Engineer: The site on this Tuberaceae ankyrin, possibly one domain of a larger protein, mixes arginines with exposed aromatic rings, so a binder faces both charge and greasy surface. Ours is a 63-residue minibinder.

Target: MGRIGALKILLERPDIDVNVENQKQESPLQHLLGKGDEATLRALLQDKRVDVNRPSKNGRAPIHEAIRRNRTIILGMLMEDSRINVNSVGHGGWAPLHLAIRMRNDKAFHMALEHPDINVNAQDESGQTPLHFAVRWEVAHMLVALVKRRDVKFDLTNIFGRTAFKYAVESGQVELAQLFPPDAGRV

Starting binder: MLKEIFKKLFDYMKENMPEEYEWAKKEKDELLESGKVTEEKLKRFAKSIIGLIKEYEEEKEDQ

Folding the sequences together gives this model.
Amino acid sequence: MGRIGALKILLERPDIDVNVENQKQESPLQHLLGKGDEATLRALLQDKRVDVNRPSKNGRAPIHEAIRRNRTIILGMLMEDSRINVNSVGHGGWAPLHLAIRMRNDKAFHMALEHPDINVNAQDESGQTPLHFAVRWEVAHMLVALVKRRDVKFDLTNIFGRTAFKYAVESGQVELAQLFPPDAGRV
Amino acid sequence: MLKEIFKKLFDYMKENMPEEYEWAKKEKDELLESGKVTEEKLKRFAKSIIGLIKEYEEEKEDQ
Repeated sequence: MGRIGALKILLERPDIDVNVENQKQESPLQHLLGKGDEATLRALLQDKRVDVNRPSKNGRAPIHEAIRRNRTIILGMLMEDSRINVNSVGHGGWAPLHLAIRMRNDKAFHMALEHPDINVNAQDESGQTPLHFAVRWEVAHMLVALVKRRDVKFDLTNIFGRTAFKYAVESGQVELAQLFPPDAGRV
Repeated sequence: MLKEIFKKLFDYMKENMPEEYEWAKKEKDELLESGKVTEEKLKRFAKSIIGLIKEYEEEKEDQ
């Protein structure tokens, strides 16, 4: 109550910069996300002046930080917010699905996958899609979820000229290769 | 230049991320052997490895 009450008083001021960074170059949103302070962050998000996509010093958007820190409830708040860019890219050109797969974060993966604006075919700096990531990091259950998507593209190639299927075959990952539909990436 | 960048990245990965080093070295060798390598592809691969290293370093700092 005291922290939220103090925040609401500050937010009544129309001239305040609600995105002002502290000495660690954290916006209030990033600071509360790092602490896992769900109640105060929920109150902050009511203010339309909040930049819900403002990267931290490390260049991470809030949605990426929520995935990396496994802040599942905060991730849900961000994904429900109409201002969110659910396809923000971070280090290595990673979109949220790439990061969730790399971290083996099942909840974040499914929350992202089910978001209506998610790009299931995002390519990172090396042209790798979430399918490539599921193969590279050997996460069979996430690969299964991805191949079931009607909007997944099997023909996208990374900078090495390989589809995710070809990558699985050429790397000797027979079990993962068998999870692909019969004509996926064969063209 | 780009060769020096890869040497620094691979030296770091060999010391700190040996499994990722082996993967990255294999991928770079295959790219070079493909006959389809360009300087742009090598730069993109280097950026990808830099990103992977940054994720690794931040995971360590969070622990």

Analyst: Its second and third helices face the site. All structures and binding outcomes here are computed estimates, with nothing measured.

Engineer: Binder Glu30 forms a salt bridge with target Arg162, and Ser48 hydrogen-bonds to target Ser126. Does Glu30→Tyr + Ser48→Asp make the association less stable?

Analyst: Yes, far less stable in the prediction, with no reliable pose. Losing the bridge or placing an acid near target Glu125 could be responsible.

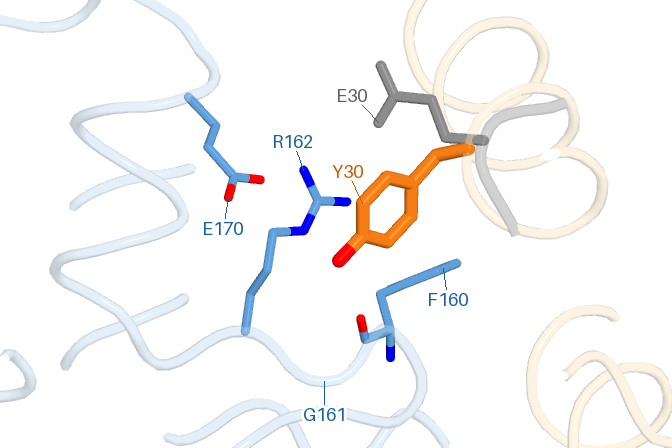
Glu30→Tyr overlaid on the earlier pose near target Phe160 and Arg162, with the old side chain gray, the new orange and target residues blue. Dashes in these pictures mark polar contacts in a single prediction; the text counts only contacts that most of the models share.

Engineer: Binder Glu20 grazes target Arg102, Arg136 and Trp137. Glu58 pairs with Arg60 and Arg68 and contacts Asn58 and His91. Would Glu20→Asp + Glu58→Asp hurt binding?

Analyst: No, it should help, and this becomes the parent sequence. Asp20 bridges to Arg136 and packs against Trp137, while Asp58 keeps the Arg60 bridge. The added ion pair may explain it, though neither mutation is isolated.

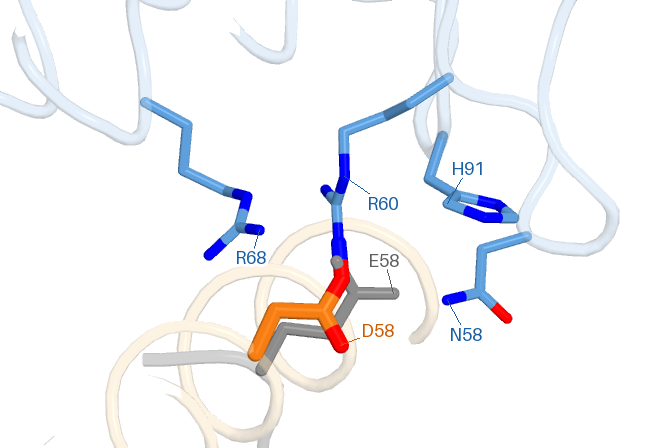
Glu58→Asp beside target Asn58, Arg60, Arg68 and His91.

Engineer: Binder Leu31 rests on target Phe160, while Ile49 has no consistent contact. Is Leu31→Phe + Ile49→Leu predicted to strengthen or weaken binding?

Analyst: To strengthen it, so both carry forward. Phe31 meets Phe160, Leu49 stays uninvolved, and binder Lys41 gains contact with target Ile159. Aromatic packing or an internal adjustment could contribute.

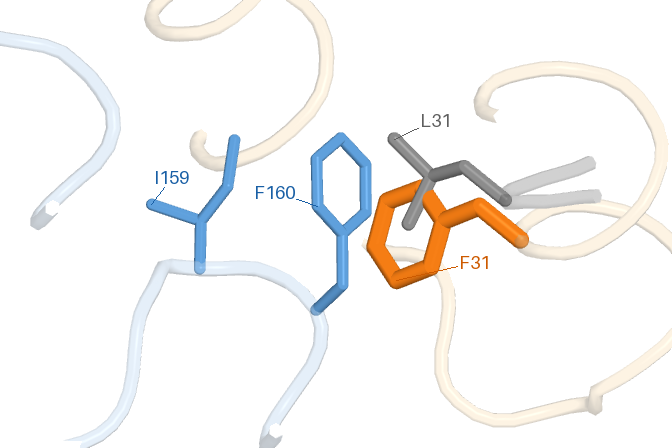
Leu31→Phe beside target Ile159 and Phe160.

Engineer: Binder Lys47 lies against target Glu125. What's the likely effect of Lys47→Leu?

Analyst: Likely a loss in binding. Leucine still touches Glu125 but offers the acid no positive charge, which may matter. Binder Asp20 and Leu52 also lose contact with target Trp137.

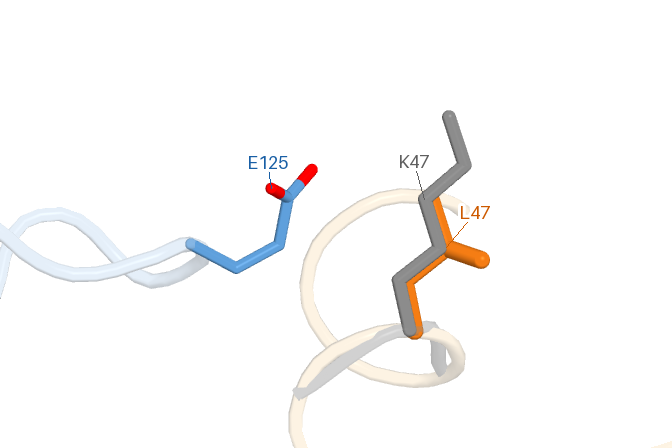
Lys47→Leu beside target Glu125.

Engineer: Binder Leu52 packs against target Trp94 and Trp137. Glu55 bridges to Arg60 and touches His91 and Trp94. Is Leu52→Val + Glu55→Lys a stronger or weaker binder than the parent?

Analyst: A far weaker one by prediction, without a dependable pose. Valine may fall short of the tryptophans, and lysine may repel Arg60.

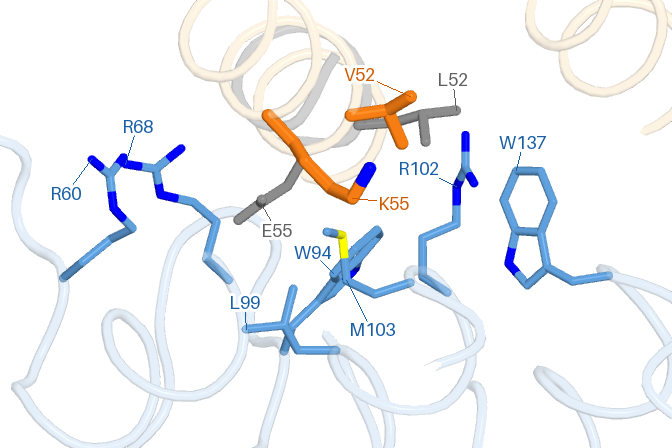
Leu52→Val + Glu55→Lys near target Arg60, Trp94 and Trp137.

Engineer: Binder Ala24 makes no lasting target contact. Does Ala24→Tyr destabilize the association?

Analyst: No, the modelled association becomes more stable, giving a new parent sequence. Tyr24 packs against target Arg136 and hydrogen-bonds to it, while binder Trp23 and Glu27 gain contacts with target Tyr167. These apparently outweigh losing the Asp20–Trp137 and Ser48–Ser126 contacts.

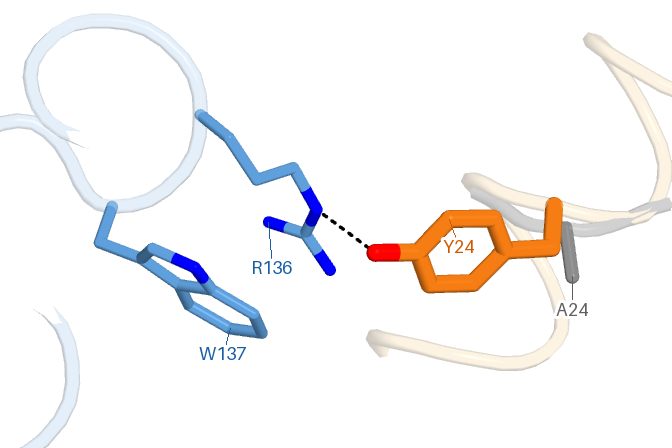
Ala24→Tyr beside target Arg136 and Trp137.

Engineer: Binder Asp58 bridges to target Arg60. Would Asp58→Gln hurt?

Analyst: No, likely no real effect, and the parent stays. Glutamine loses the bridge but packs against Arg60 and Arg68, suggesting that this charge is dispensable.

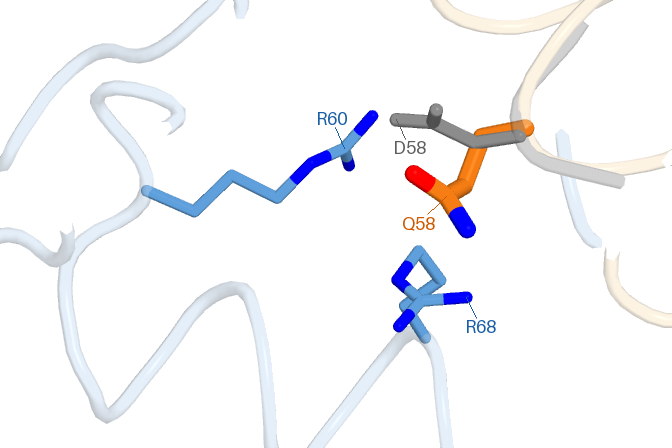
Asp58→Gln beside target Arg60 and Arg68.

Engineer: Back to binder Leu52, against target Trp94 and Trp137. Should Leu52→Ala strengthen or weaken binding?

Analyst: It is predicted to weaken it greatly. Alanine reaches neither ring, and binder Tyr24 loses target Arg136 too. Leucine's hydrophobic bulk probably seats the wider interface.

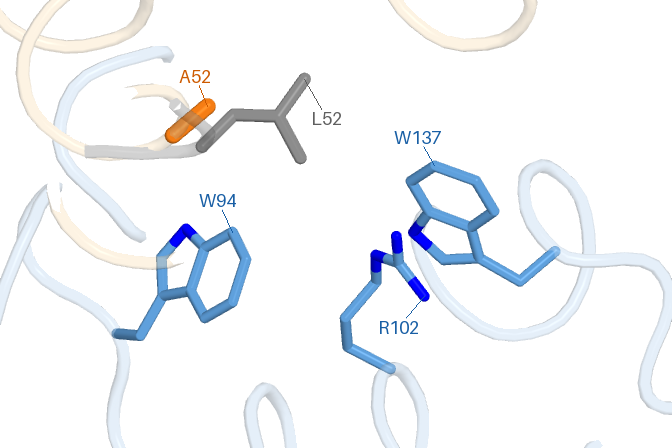
Leu52→Ala near target Trp94, Arg102 and Trp137.

Engineer: Binder Glu55 pairs with target Arg60 and leans on Trp94. What would Glu55→Pro likely do?

Analyst: Likely reduce binding. Proline only brushes Trp94, and binder Glu59 loses target Arg102 and Met103. Lacking a backbone NH, proline may distort the third helix.

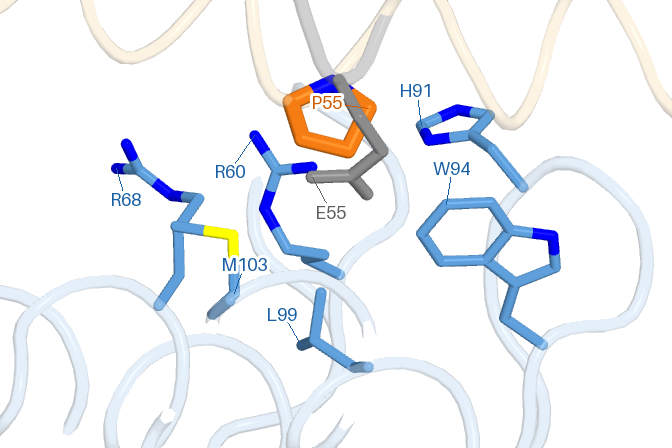
Glu55→Pro near target Arg60, Trp94 and Met103.

Engineer: Binder Lys41 packs against target Ile159. With that same change at the Arg60 bridge, is Lys41→Gln + Glu55→Pro stronger or weaker than the parent?

Analyst: Much weaker, as computed. The proline's losses recur, and Gln41 hardly reaches Ile159. Since proline alone costs less, lysine's long side chain probably provides useful packing.

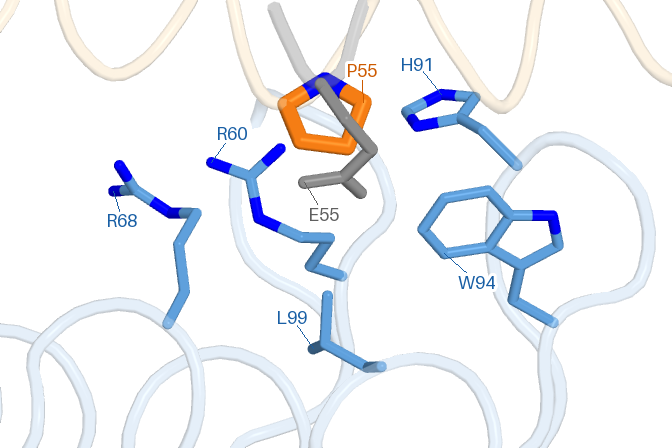
Glu55→Pro near target Arg60, His91 and Trp94.

Engineer: Binder Lys26 skims target Glu170, and Glu55 again starts on Arg60 and Trp94. Does Lys26→Leu + Glu55→Gln make the complex less stable?

Analyst: Yes, the predicted drop is large. Leu26 makes no steady contact, and Gln55 keeps Trp94 without the bridge. Binder Glu27, Asp58 and Glu59 also lose packing. The blame cannot be divided between the mutations.

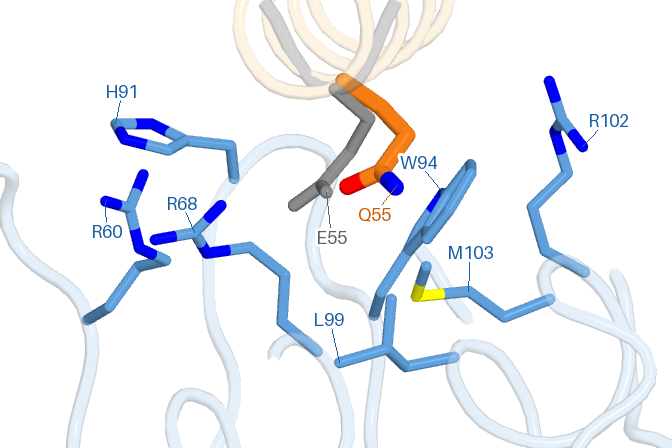
Glu55→Gln near target Arg60, Trp94 and Arg102.

Engineer: With binder Lys26 near target Glu170 and Asp58 on Arg60, would Lys26→Tyr + Asp58→Glu hurt?

Analyst: Yes, it's predicted to hurt. Glu58 keeps the bridge and hydrogen-bonds to target His91, but Tyr26 finds no partner and binder Glu27 loses target Tyr167. Both variants replacing Lys26 disturb that contact, hinting at a supporting role.

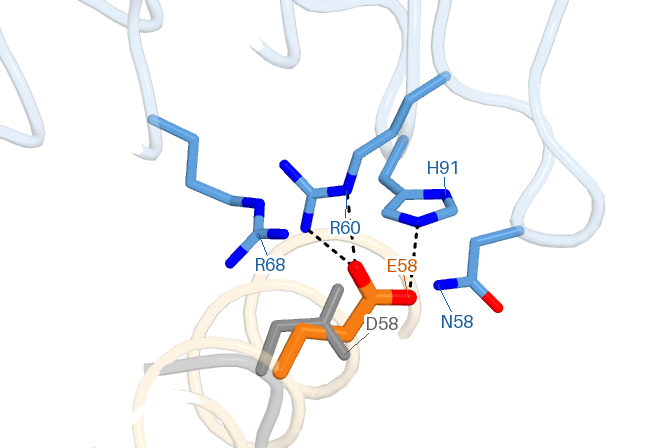
Asp58→Glu beside target Arg60, Arg68 and His91.

Engineer: Binder Asp20 bridges to target Arg136, and Lys47 touches Glu125. Which way should Asp20→Glu + Lys47→Trp move binding?

Analyst: Toward weaker predicted binding. Glu20 loses the bridge, and Trp47 touches Glu125 without complementing its charge. Binder Arg44 also loses packing there. Either mutation could be costly.

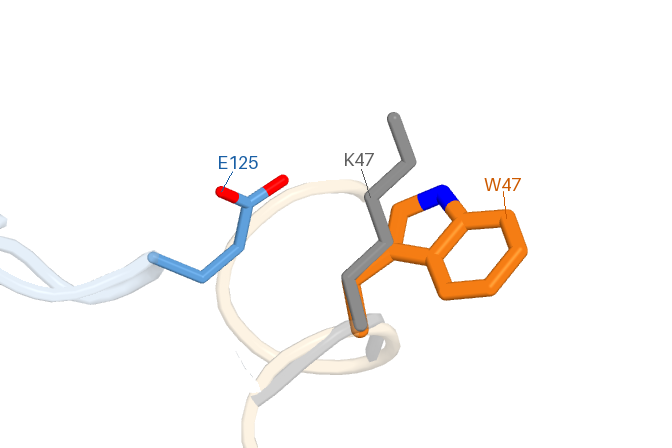
Lys47→Trp beside target Glu125.

Engineer: Binder Lys41 contacts target Ile159, and Phe45 covers Ile159 and Phe160. What's the likely effect of Lys41→Trp + Phe45→Met?

Analyst: Likely a large loss in binding. Both new residues pack on Ile159 and Phe160, and Trp41 hydrogen-bonds to the Ile159 backbone. Yet binder Tyr24 loses target Arg136, so the reshaped patch may shift the binder.

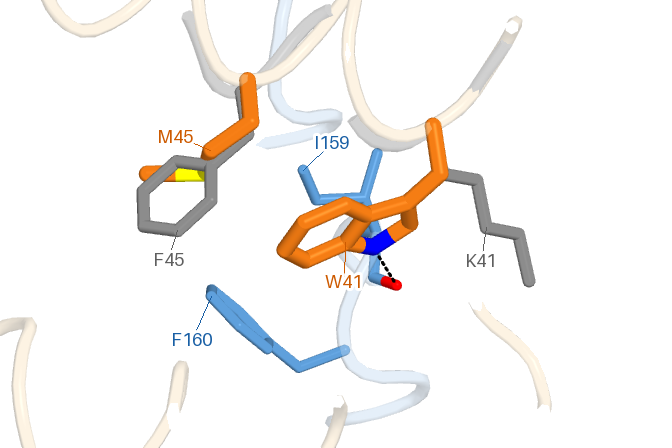
Lys41→Trp + Phe45→Met beside target Ile159 and Phe160.

Engineer: Changing only that lysine on target Ile159, is Lys41→Phe a stronger or weaker binder than the parent?

Analyst: A weaker one, in the model. Phenylalanine reaches both Ile159 and Phe160, so the contacts don't explain the loss.

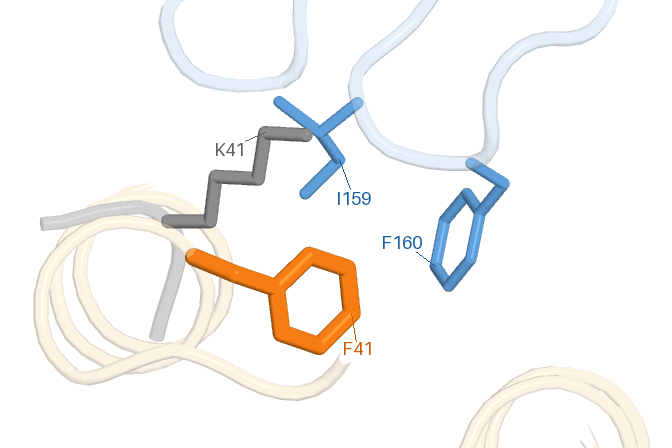
Lys41→Phe beside target Ile159 and Phe160.

Engineer: Does Glu55→Ile, at the binder position touching target Arg60 and Trp94, make the association less stable?

Analyst: No, predicted stability is about the same, and the parent stays. Isoleucine gives up the bridge but keeps Trp94. Hydrophobic packing may compensate, so the acid looks optional.

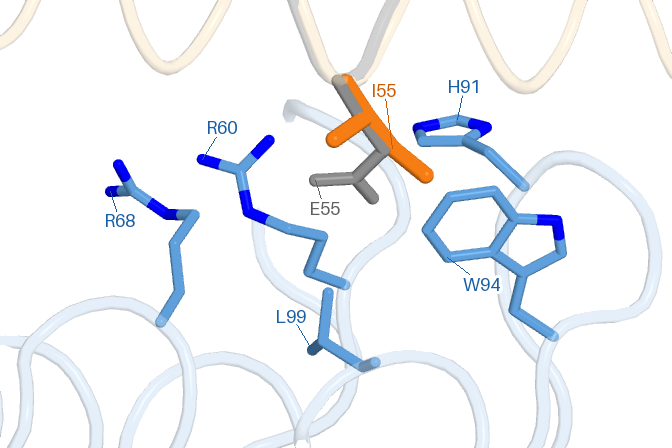
Glu55→Ile near target Arg60, His91 and Trp94.

Engineer: Which design is best overall?

Analyst: The one carrying Glu20→Asp + Ala24→Tyr + Leu31→Phe + Ile49→Leu + Glu58→Asp. It has a confidently modelled interface and is predicted to bind far better than the start.

Final binder: MLKEIFKKLFDYMKENMPEDYEWYKKEKDEFLESGKVTEEKLKRFAKSLIGLIKEYEDEKEDQ

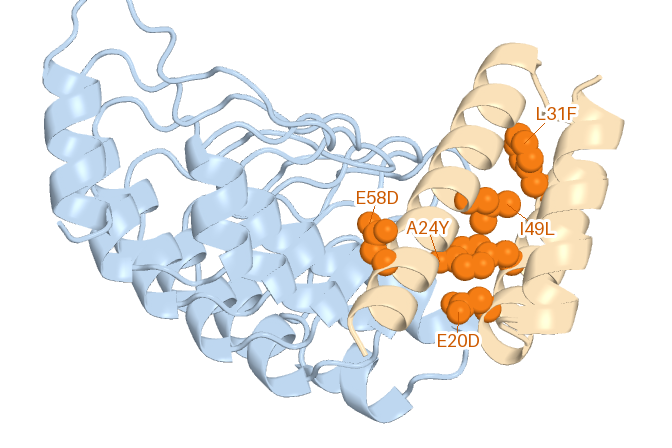
The final complex, with the target pale blue, the binder pale orange and changed side chains as orange spheres.

Engineer: What does this target want from a binder?

Analyst: The predictions favor leucine's bulk at binder position 52 against target Trp94 and Trp137, and tyrosine at 24 against Arg136. The best design also sets Asp20 on Arg136, Trp23 and Glu27 on Tyr167, Glu30 on Arg162, and Phe31 and Phe45 on Phe160, though none is tested alone.

Lysine is favored at 41 by target Ile159, at 47 by Glu125, and more tentatively at 26. Acids at 55 and 58 suit target Arg60, but isoleucine at 55 or glutamine at 58 serves about equally. The predictions argue against shrinking Leu52, putting proline at 55, removing the charge at 47, or adding aromatic bulk at 41 simply because it touches more of the target.